Designing a small binder for a Runella protein-tyrosine-phosphatase

This site on a protein-tyrosine-phosphatase from Runella poses a problem of mixed chemistry. It consists mostly of loops, where acidic and basic groups lie among tyrosines and aliphatic side chains. A binder has to cover nonpolar surface while compensating any polar group it takes away from water. All structures and outcomes here are computed, so the rankings reflect predictions and no measured affinity.

The target sequence: MSFFQRLFSGKTHQIFKWLSTDMHSHLLPGIDDGSPDMTTTLAYLKELEALGYQKVITTPHVMRELYPNKPTDIKALAATVNEEIVKAGLNIKLEASAEYMLDDGFDTLLENDLLIPIANRYVLIEMSYVAPTLNYENTVFKIQAQGFVPILAHPERYNYLSMNDLERIKSLGCLLQVNMLSLIGYYGKHPQAMSQQLVQQKYASFLGTDMHHNRHLEALKDMSSHSKLVRMIENTEWQNSKL

The starting binder, a 71-residue design with three helices: MSEDELIKEMKEEYEKFLKKYGLNPVDESHEIMYLVLKYIFKYVGDKDKERYKRKFKKLVKEYKEENEKNE

Computed backbone of the complex, before any changes:
Amino acid sequence: MSFFQRLFSGKTHQIFKWLSTDMHSHLLPGIDDGSPDMTTTLAYLKELEALGYQKVITTPHVMRELYPNKPTDIKALAATVNEEIVKAGLNIKLEASAEYMLDDGFDTLLENDLLIPIANRYVLIEMSYVAPTLNYENTVFKIQAQGFVPILAHPERYNYLSMNDLERIKSLGCLLQVNMLSLIGYYGKHPQAMSQQLVQQKYASFLGTDMHHNRHLEALKDMSSHSKLVRMIENTEWQNSKL
Amino acid sequence: MSEDELIKEMKEEYEKFLKKYGLNPVDESHEIMYLVLKYIFKYVGDKDKERYKRKFKKLVKEYKEENEKNE
């Protein structure tokens, strides 16, 4: 292996540093189906820092029936985590937003200015894996009418959405966030194929970990060994570093 | 149908949805829980919805823990 090959190989091991910011995760302790406690949250943040991330914008679930998390509670918990980050000597930055299910409670949150946008601009949304939210294109329009830019989370995981459907969603002004772990097949063959096609066609604007637990973390650590995938990721200009 | 029978049916529907869509119970619980709750909420009164939601969340948490131990 030549000096230049070793130099470029070192750069491919730095994809997380190159992305700089993770914008989709569940790291706030005890608030949803992600990290259960502060000890686990800090351990995860330490590992994400070691991978090369400089900032995490963590996005707890907000769902009317299952996770009715309020903005004030999310922000207060994030402030508590940031105090613990300082005590632990970690350098990674933590901010909080949310991942909003397009359920029957979402319009009320939007209309009453009760969202926590990513970078004061983006609203991360999700739908059911088994069926689309009825009239979701109208909700995309409503988000934009309020001055926000919608981001559809992990579109590759919705078996009911074709590439043509995703092109249409993008044409409505909705940005797409691909789960990094879909690219390596963590969520199965179909999400893998769809995520790789979205990346290759440059339809995706963001990469997110969607990290909930240790199995996700271990899979992320293995990503850098997929040199072909790393090159495909590096061939796109991601918006992650601008957050 | 008794409360215990309804809770048992909620667990069975949760498991059926996971299998039908090839979902990992430790990763994908919130989505399927939402669907099962909406299904059951058609049959319970508003005042009982919070109680059934709490019991179902507990049951799914125990199910996930059992599946984590078997890995």
């Amino acid at each position: 292996m030549s000096f230049f090959q070793r130099l470029f190989s070192g750069k491919t091991h730095q994809i997380f540093k190159w992305l700089s910011t993770d914008m989709h995760s569940h790291l706030l302790p005890g608030i949803d189906d992600g990290s259960p406690d502060m000890t686990t949250t800090l351990a995860y943040l330490k590992e994400l820092e070691a991978l090369g991330y400089q900032k995490v914008i963590t996005t707890p679930h907000v769902m009317r029936e299952l996770y009715p998390n309020k903005p004030t509670d999310i922000k207060a918990l994030a402030a508590t985590v940031n105090e613990e980050i300082v005590k632990a000597g970690l350098n990674i930055k933590l901010e909080a937003s949310a991942e909003y299910m397009l359920d029957d409670g979402f319009d009320t949150l939007l209309e009453n200015d009760l969202l926590i946008p990513i970078a004061n601009r983006y609203v991360l949304i999700e739908m059911s894996y088994v069926a689309p939210t009825l009239n979701y294109e109208n909700t995309v329009f409503k988000i934009q009418a309020q001055g926000f830019v919608p981001i559809l989370a992990h579109p590759e995981r919705y078996n009911y959405l074709s590439m043509n459907d995703l092109e249409r969603i993008k044409s409505l002004g909705c940005l797409l966030q691909v789960n990094m772990l879909s690219l390596i097949g963590y969520y199965g063959k179909h999400p893998q194929a769809m995520s790789q096609q979205l990346v290759q066609q440059k339809y995706a604007s963001f990469l997110g970990t969607d990290m909930h637990h240790n199995r996700h973390l271990e899979a992320l650590k293995d990503m850098s060994s997929h040199s072909k995938l790393v090159r495909m990721i590096e061939n796109t200009e991601w918006q992650n570093s601008k957050l | 149908m008794s409360e215990d029978e309804l809770i048992k049916e909620m667990k069975e529907e949760y498991e059926k949805f996971l299998k039908k869509y090839g979902l990992n119970p430790v990763d994908e619980s919130h989505e399927i829980m939402y669907l099962v709750l909406k299904y059951i909420f058609k049959y319970v009164g508003d005042k009982d919805k919070e109680r059934y939601k709490r019991k179902f969340k507990k049951l799914v948490k125990e199910y996930k823990e059992e599946n984590e131990k078997n890995e």

Every edit is to the binder. Each design is made from the baseline, the best design so far, and compared with it.

What happens with Tyr34→Asn in the second helix and Glu71→Gly at the C-terminus?

Prediction: The design ranks better, and both edits enter the baseline. Tyr34 rests against the target's Met63 and Asp103. Asn34 lies against the target's Met63, Glu65 and Leu66, and hydrogen-bonds to Asp103 and the backbone of Glu65 and Leu66. A small amide that both donates and accepts hydrogen bonds plausibly suits this loop. Gly71 gives up a salt bridge to the target's Arg215. The pair alone does not show which edit helps.

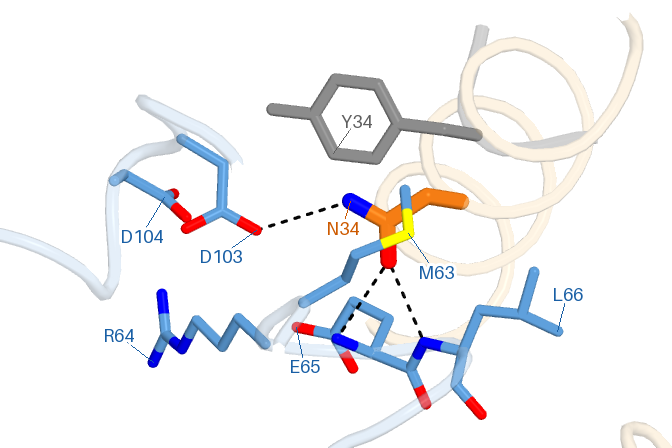
Tyr34→Asn near the target's Met63, Glu65, Leu66 and Asp103, with the old side chain gray, the new one orange and target residues blue. These views use one predicted model apiece and draw its polar contacts as dashes; the text follows the consensus of the predictions, so the two can differ.

How does Asn34→Tyr fare on its own?

Prediction: It ranks far worse. The binder has no reliably predicted placement, so new contacts cannot be described. Because Gly71 is still present, this comparison isolates the value of Asn34, probably through its hydrogen bonds to the target.

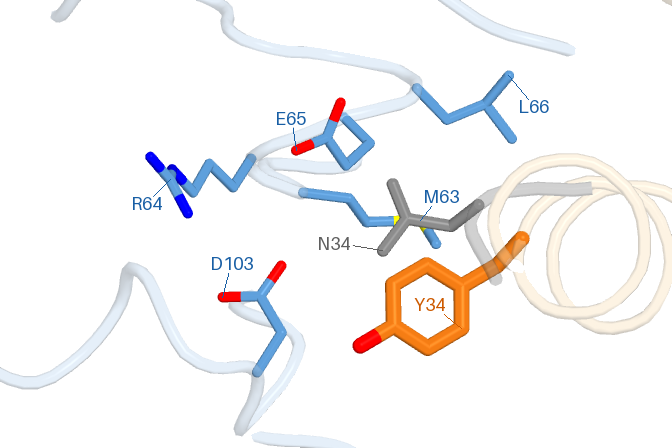
Asn34→Tyr beside the target's Met63, Glu65, Leu66 and Asp103.

What follows from Glu28→Asp and Phe41→Trp, both in the second helix?

Prediction: The pair comes out far behind. In the baseline, Glu28 lies against the target's Tyr129 and forms a salt bridge with Arg157, while Phe41 only grazes the target's Glu65. The edits shorten an acid and enlarge a ring, but with the binding position uncertain, neither can be singled out.

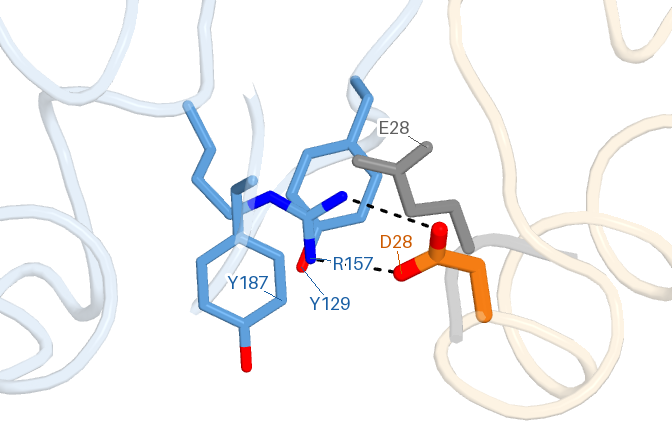
Glu28→Asp with the target's Tyr129, Arg157 and Tyr187.

Where do Met33→Leu in the second helix and Lys57→Arg in the third leave the design?

Prediction: It ranks far worse. Both original side chains touch the target's Leu66. Although the edits preserve nonpolar character and positive charge respectively, they change shape, which may matter around that leucine. The model finds no dependable arrangement to confirm this.

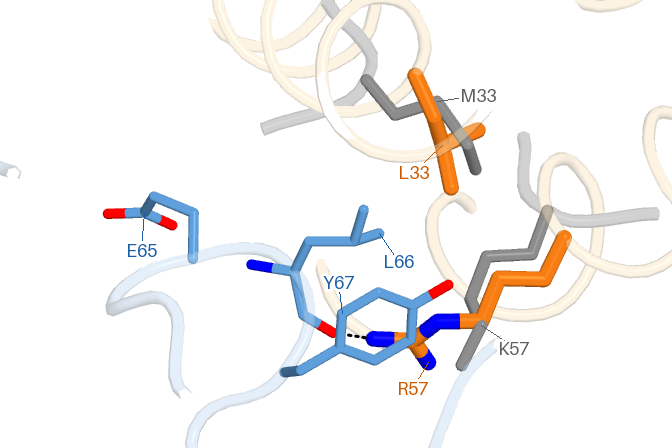
Met33→Leu and Lys57→Arg near the target's Glu65, Leu66 and Tyr67.

What is the effect of Met10→Phe in the first helix, with Glu28→Asp and Asn34→Tyr?

Prediction: This design comes out behind. Binder position 10 has no lasting target contact either way. Asp28 keeps the salt bridge to the target's Arg157 but leaves Tyr129. Tyr34 lies against the target's Met63 and Ser128, without asparagine's hydrogen bonds. That loss is the likeliest cause, even though the binder's Ser29 and His30 gain hydrogen bonds to the target's Asp33.

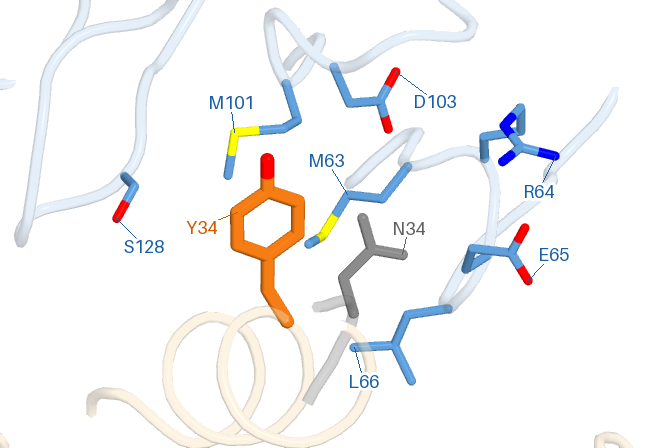
Asn34→Tyr among the target's Met63, Leu66, Asp103 and Ser128.

How do Glu28→Leu and Asn34→Arg compare with the baseline?

Prediction: Together they rank far worse. Leucine cannot form a salt bridge with the target's Arg157. Arginine could in principle pair with the target's Asp103, but it is much longer than asparagine and may miss the loop backbone. No credible complex emerges, so the cause stays open.

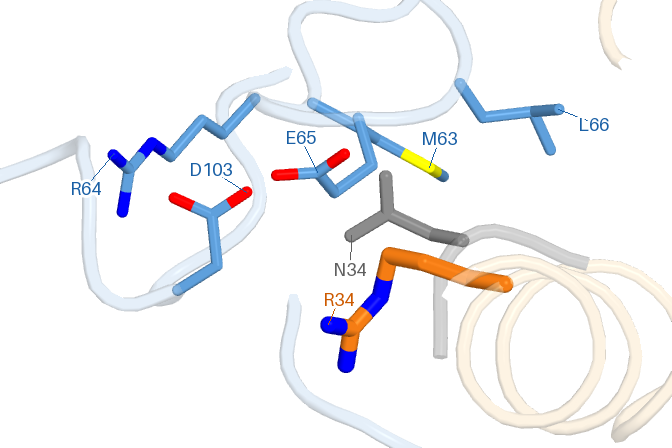
Asn34→Arg beside the target's Met63, Glu65, Leu66 and Asp103.

What does Leu23→Gln do in the loop between the first two helices?

Prediction: The design falls far behind. Leu23 only brushes the target's Tyr129 and Val130, and the variant cannot be placed with confidence. Such light contact does not explain the drop. Perhaps leucine helps shape the binder's own loop.

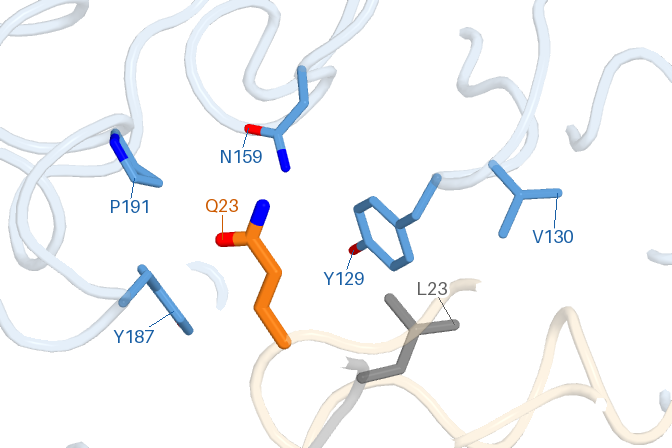
Leu23→Gln laid onto the earlier design's pose, near the target's Tyr129, Val130 and Tyr187.

How does the second helix respond to Glu31→Asp and Phe41→Tyr?

Prediction: The design comes out ahead, and both edits are carried forward. Glu31 touches the target's Met101 and hydrogen-bonds to Ser128. Asp31 leaves Met101, keeps the Ser128 bond and adds one to the backbone of Tyr129, suggesting that the shorter acid fits this loop more closely. Tyr41 settles against the target's Glu65, which phenylalanine scarcely reaches. Either edit could account for the gain.

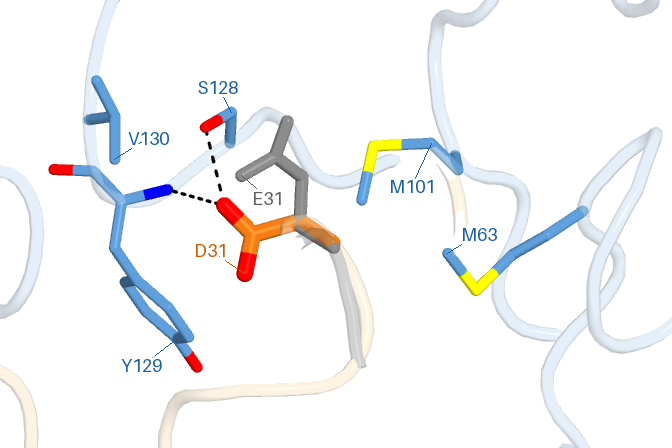
Glu31→Asp with the target's Met101, Ser128 and Tyr129.

What about Asn34→Leu?

Prediction: It ranks worse. Leucine is close to asparagine in size and still touches the target's Met63, Glu65 and Leu66, but its side chain cannot hydrogen-bond. The binder's His30 also loses contacts, including a hydrogen bond to the target's Glu126. New polar links from the binder's Tyr41 and Lys53 to the target's Glu65 do not compensate. Filling the space at position 34 appears insufficient.

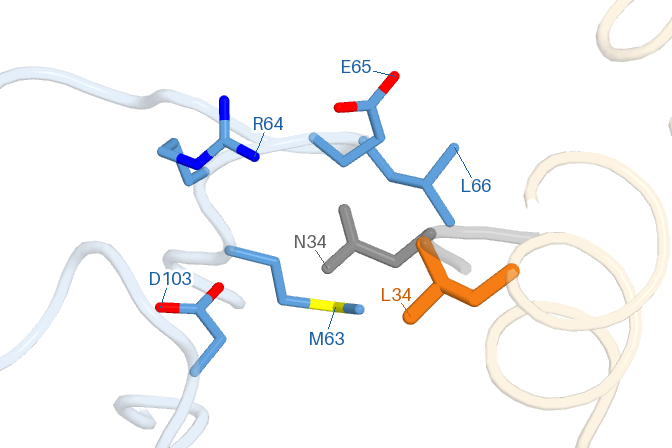
Asn34→Leu against the target's Met63, Glu65 and Leu66, near Asp103.

Where does Glu28→Gln rank?

Prediction: It comes out about level, and the baseline keeps Glu28. Glutamine preserves the contact with the target's Tyr129 but loses the salt bridge to Arg157. That charge pair seems to add little here, perhaps because water competes for both partners.

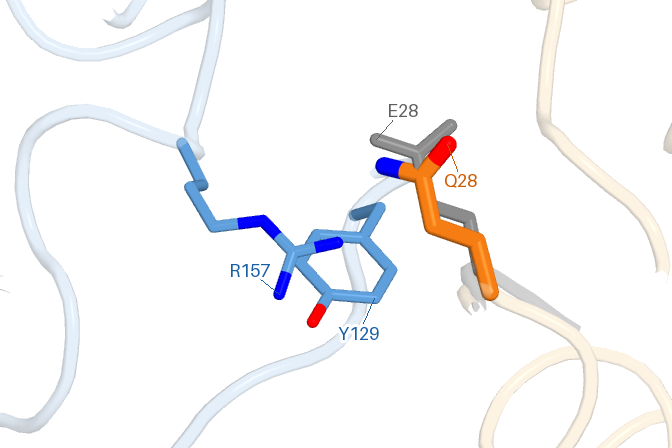
Glu28→Gln beside the target's Tyr129 and Arg157.

What results from combining Leu23→Val, Asp27→Glu and Met33→Gln?

Prediction: The combination ranks worse. Val23 skims only the target's Val130, and Gln33 keeps methionine's contact with the target's Leu66. The clearest change is at binder position 27, in the second helix. Aspartate hydrogen-bonds to the target's Tyr186, His213 and His216, whereas glutamate merely rests on Tyr186. The extra methylene may push the carboxylate out of position, although this edit is not tested alone.

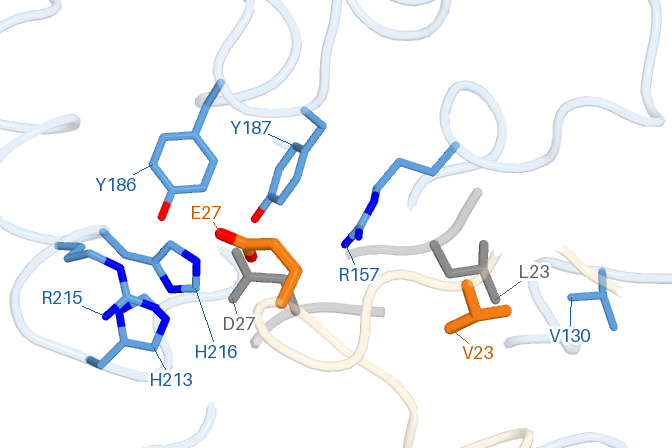
Asp27→Glu and Leu23→Val with the target's Val130, Tyr186, His213 and His216.

How does the binder fare with Leu23→Phe and Asp31→Leu?

Prediction: It comes out far behind. Leu31 cannot reproduce aspartate's hydrogen bonds to the target's Ser128 and the backbone of Tyr129, and Phe23 adds bulk to the binder's loop. Either could be responsible, and the predicted placement is too uncertain to tell.

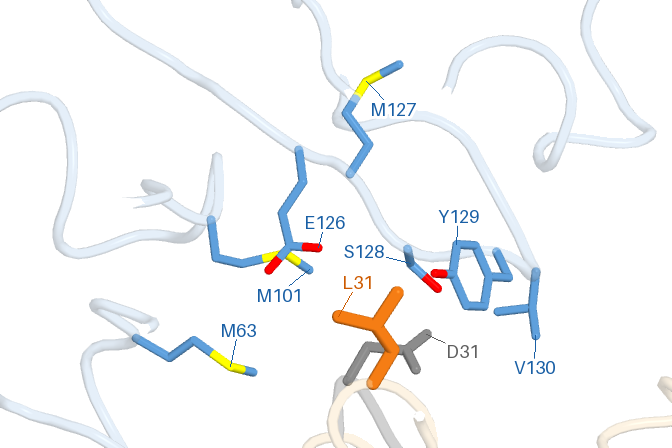
Asp31→Leu near the target's Met101, Ser128 and Tyr129.

What is the outcome of Val26→Ile, early in the second helix?

Prediction: The design ranks better, and Ile26 joins the baseline. Valine hardly reaches the target's His213, while isoleucine sits against it. The added carbon probably closes a small gap while preserving a branched, nonpolar shape.

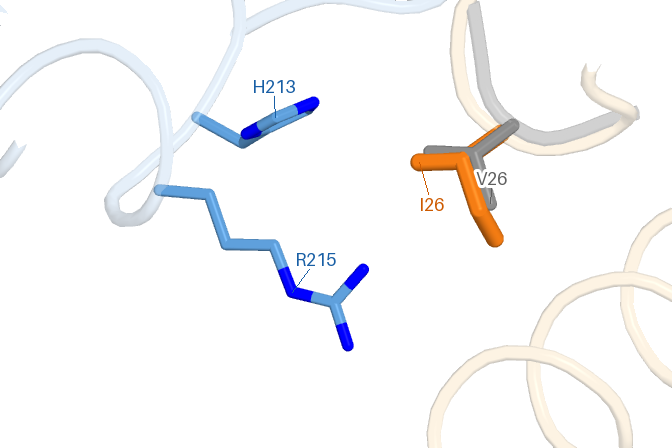
Val26→Ile beside the target's His213 and Arg215.

How do Asn24→Asp, Asn34→Tyr and Lys57→Leu perform together?

Prediction: They rank far worse. In the binder's loop, Asn24 has no persistent target partner, while Asp24 gains a salt bridge to the target's Arg215. Leu57 touches the target's Leu66 as lysine does. However, Tyr34 again lacks asparagine's hydrogen bonds, and the binder's Leu37 loses contact with the target's Glu65 and Leu66. A weakened hold on that loop plausibly outweighs the new charge pair.

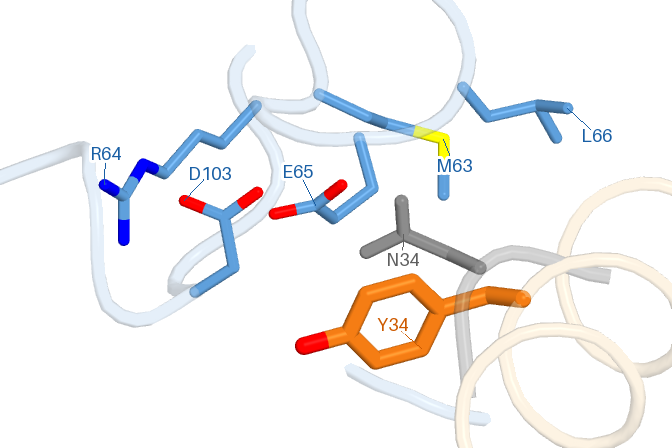
Asn34→Tyr with the target's Met63, Glu65, Leu66 and Asp103.

What comes of Lys16→Glu in the first helix, Asn34→Tyr in the second and Tyr63→Gln in the third?

Prediction: The result is far behind the baseline. The binder's Lys16 and Tyr63 make no consistent target contact, and the variant has no trustworthy binding position. Losing Asn34 is the leading suspect, though the other edits could disturb the binder's fold.

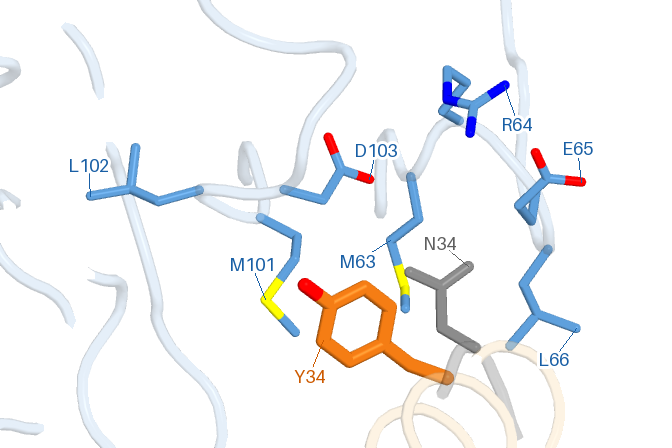
Asn34→Tyr amid the target's Met63, Leu66, Met101 and Asp103.

Where do Phe17→Val in the first helix, Glu28→Asp in the second and Glu68→Leu in the third place the design?

Prediction: It comes out ahead, and all three edits are kept. Val17 lightly touches the target's Val130, where phenylalanine has no regular contact. Asp28 preserves both the Tyr129 contact and the Arg157 salt bridge on the target, and binder position 68 stays only marginally in touch with the target's Arg215. Elsewhere, the binder's Leu35 meets the target's Val130, and its His30 trades a hydrogen bond to the target's Glu126 for one to Asp33. These shifts single out no edit, but Asp28 is evidently tolerated here despite appearing in earlier designs that rank worse.

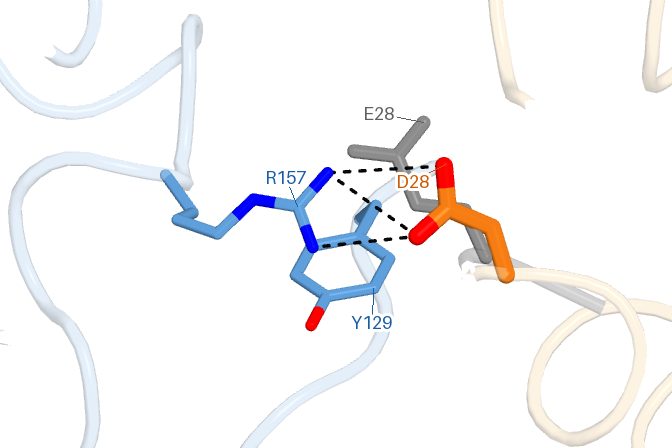
Glu28→Asp beside the target's Tyr129 and Arg157.

This last design is the best overall. It ranks far better than the start, and its interface is predicted with confidence.

Its sequence: MSEDELIKEMKEEYEKVLKKYGLNPIDDSHDIMNLVLKYIYKYVGDKDKERYKRKFKKLVKEYKEENLKNG

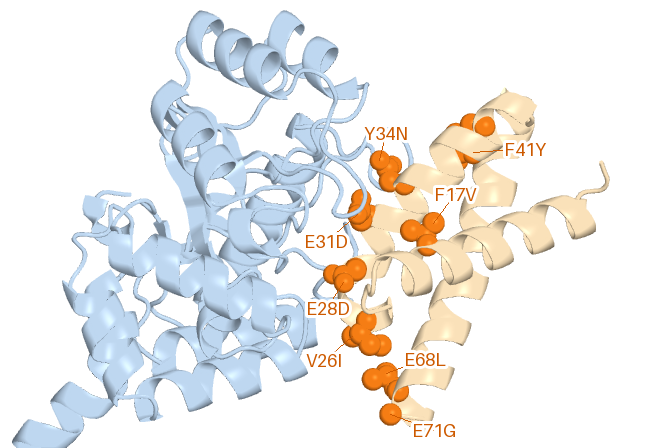
The whole final complex, with the target pale blue, the binder pale orange and side chains that differ from the start shown as orange spheres.

For this target, the predictions favor short polar side chains along the binder's second helix. The strongest case is Asn34, which hydrogen-bonds to the target's Asp103 and the backbone of Glu65 and Leu66. Asp27 engages the target's Tyr186, His213 and His216, and Asp31 engages Ser128 and the Tyr129 backbone, although the evidence for both comes from combined edits. Binder position 28 is more permissive, accepting either acid or glutamine.

Around these, the predictions favor close packing: Ile26 on the target's His213, Leu23 by Tyr129, Tyr21 and Leu35 on Val130, and His30 against His61 and Met63. The binder's Met33, Leu37, Tyr41, Lys53 and Lys57 gather around the target's Glu65 and Leu66. The predictions argue against tyrosine or leucine at binder position 34 and glutamine at 23, and more tentatively against arginine at 34, a longer acid at 27 or a nonpolar residue at 31. They give little reason to trade well-placed hydrogen bonds for an extra salt bridge.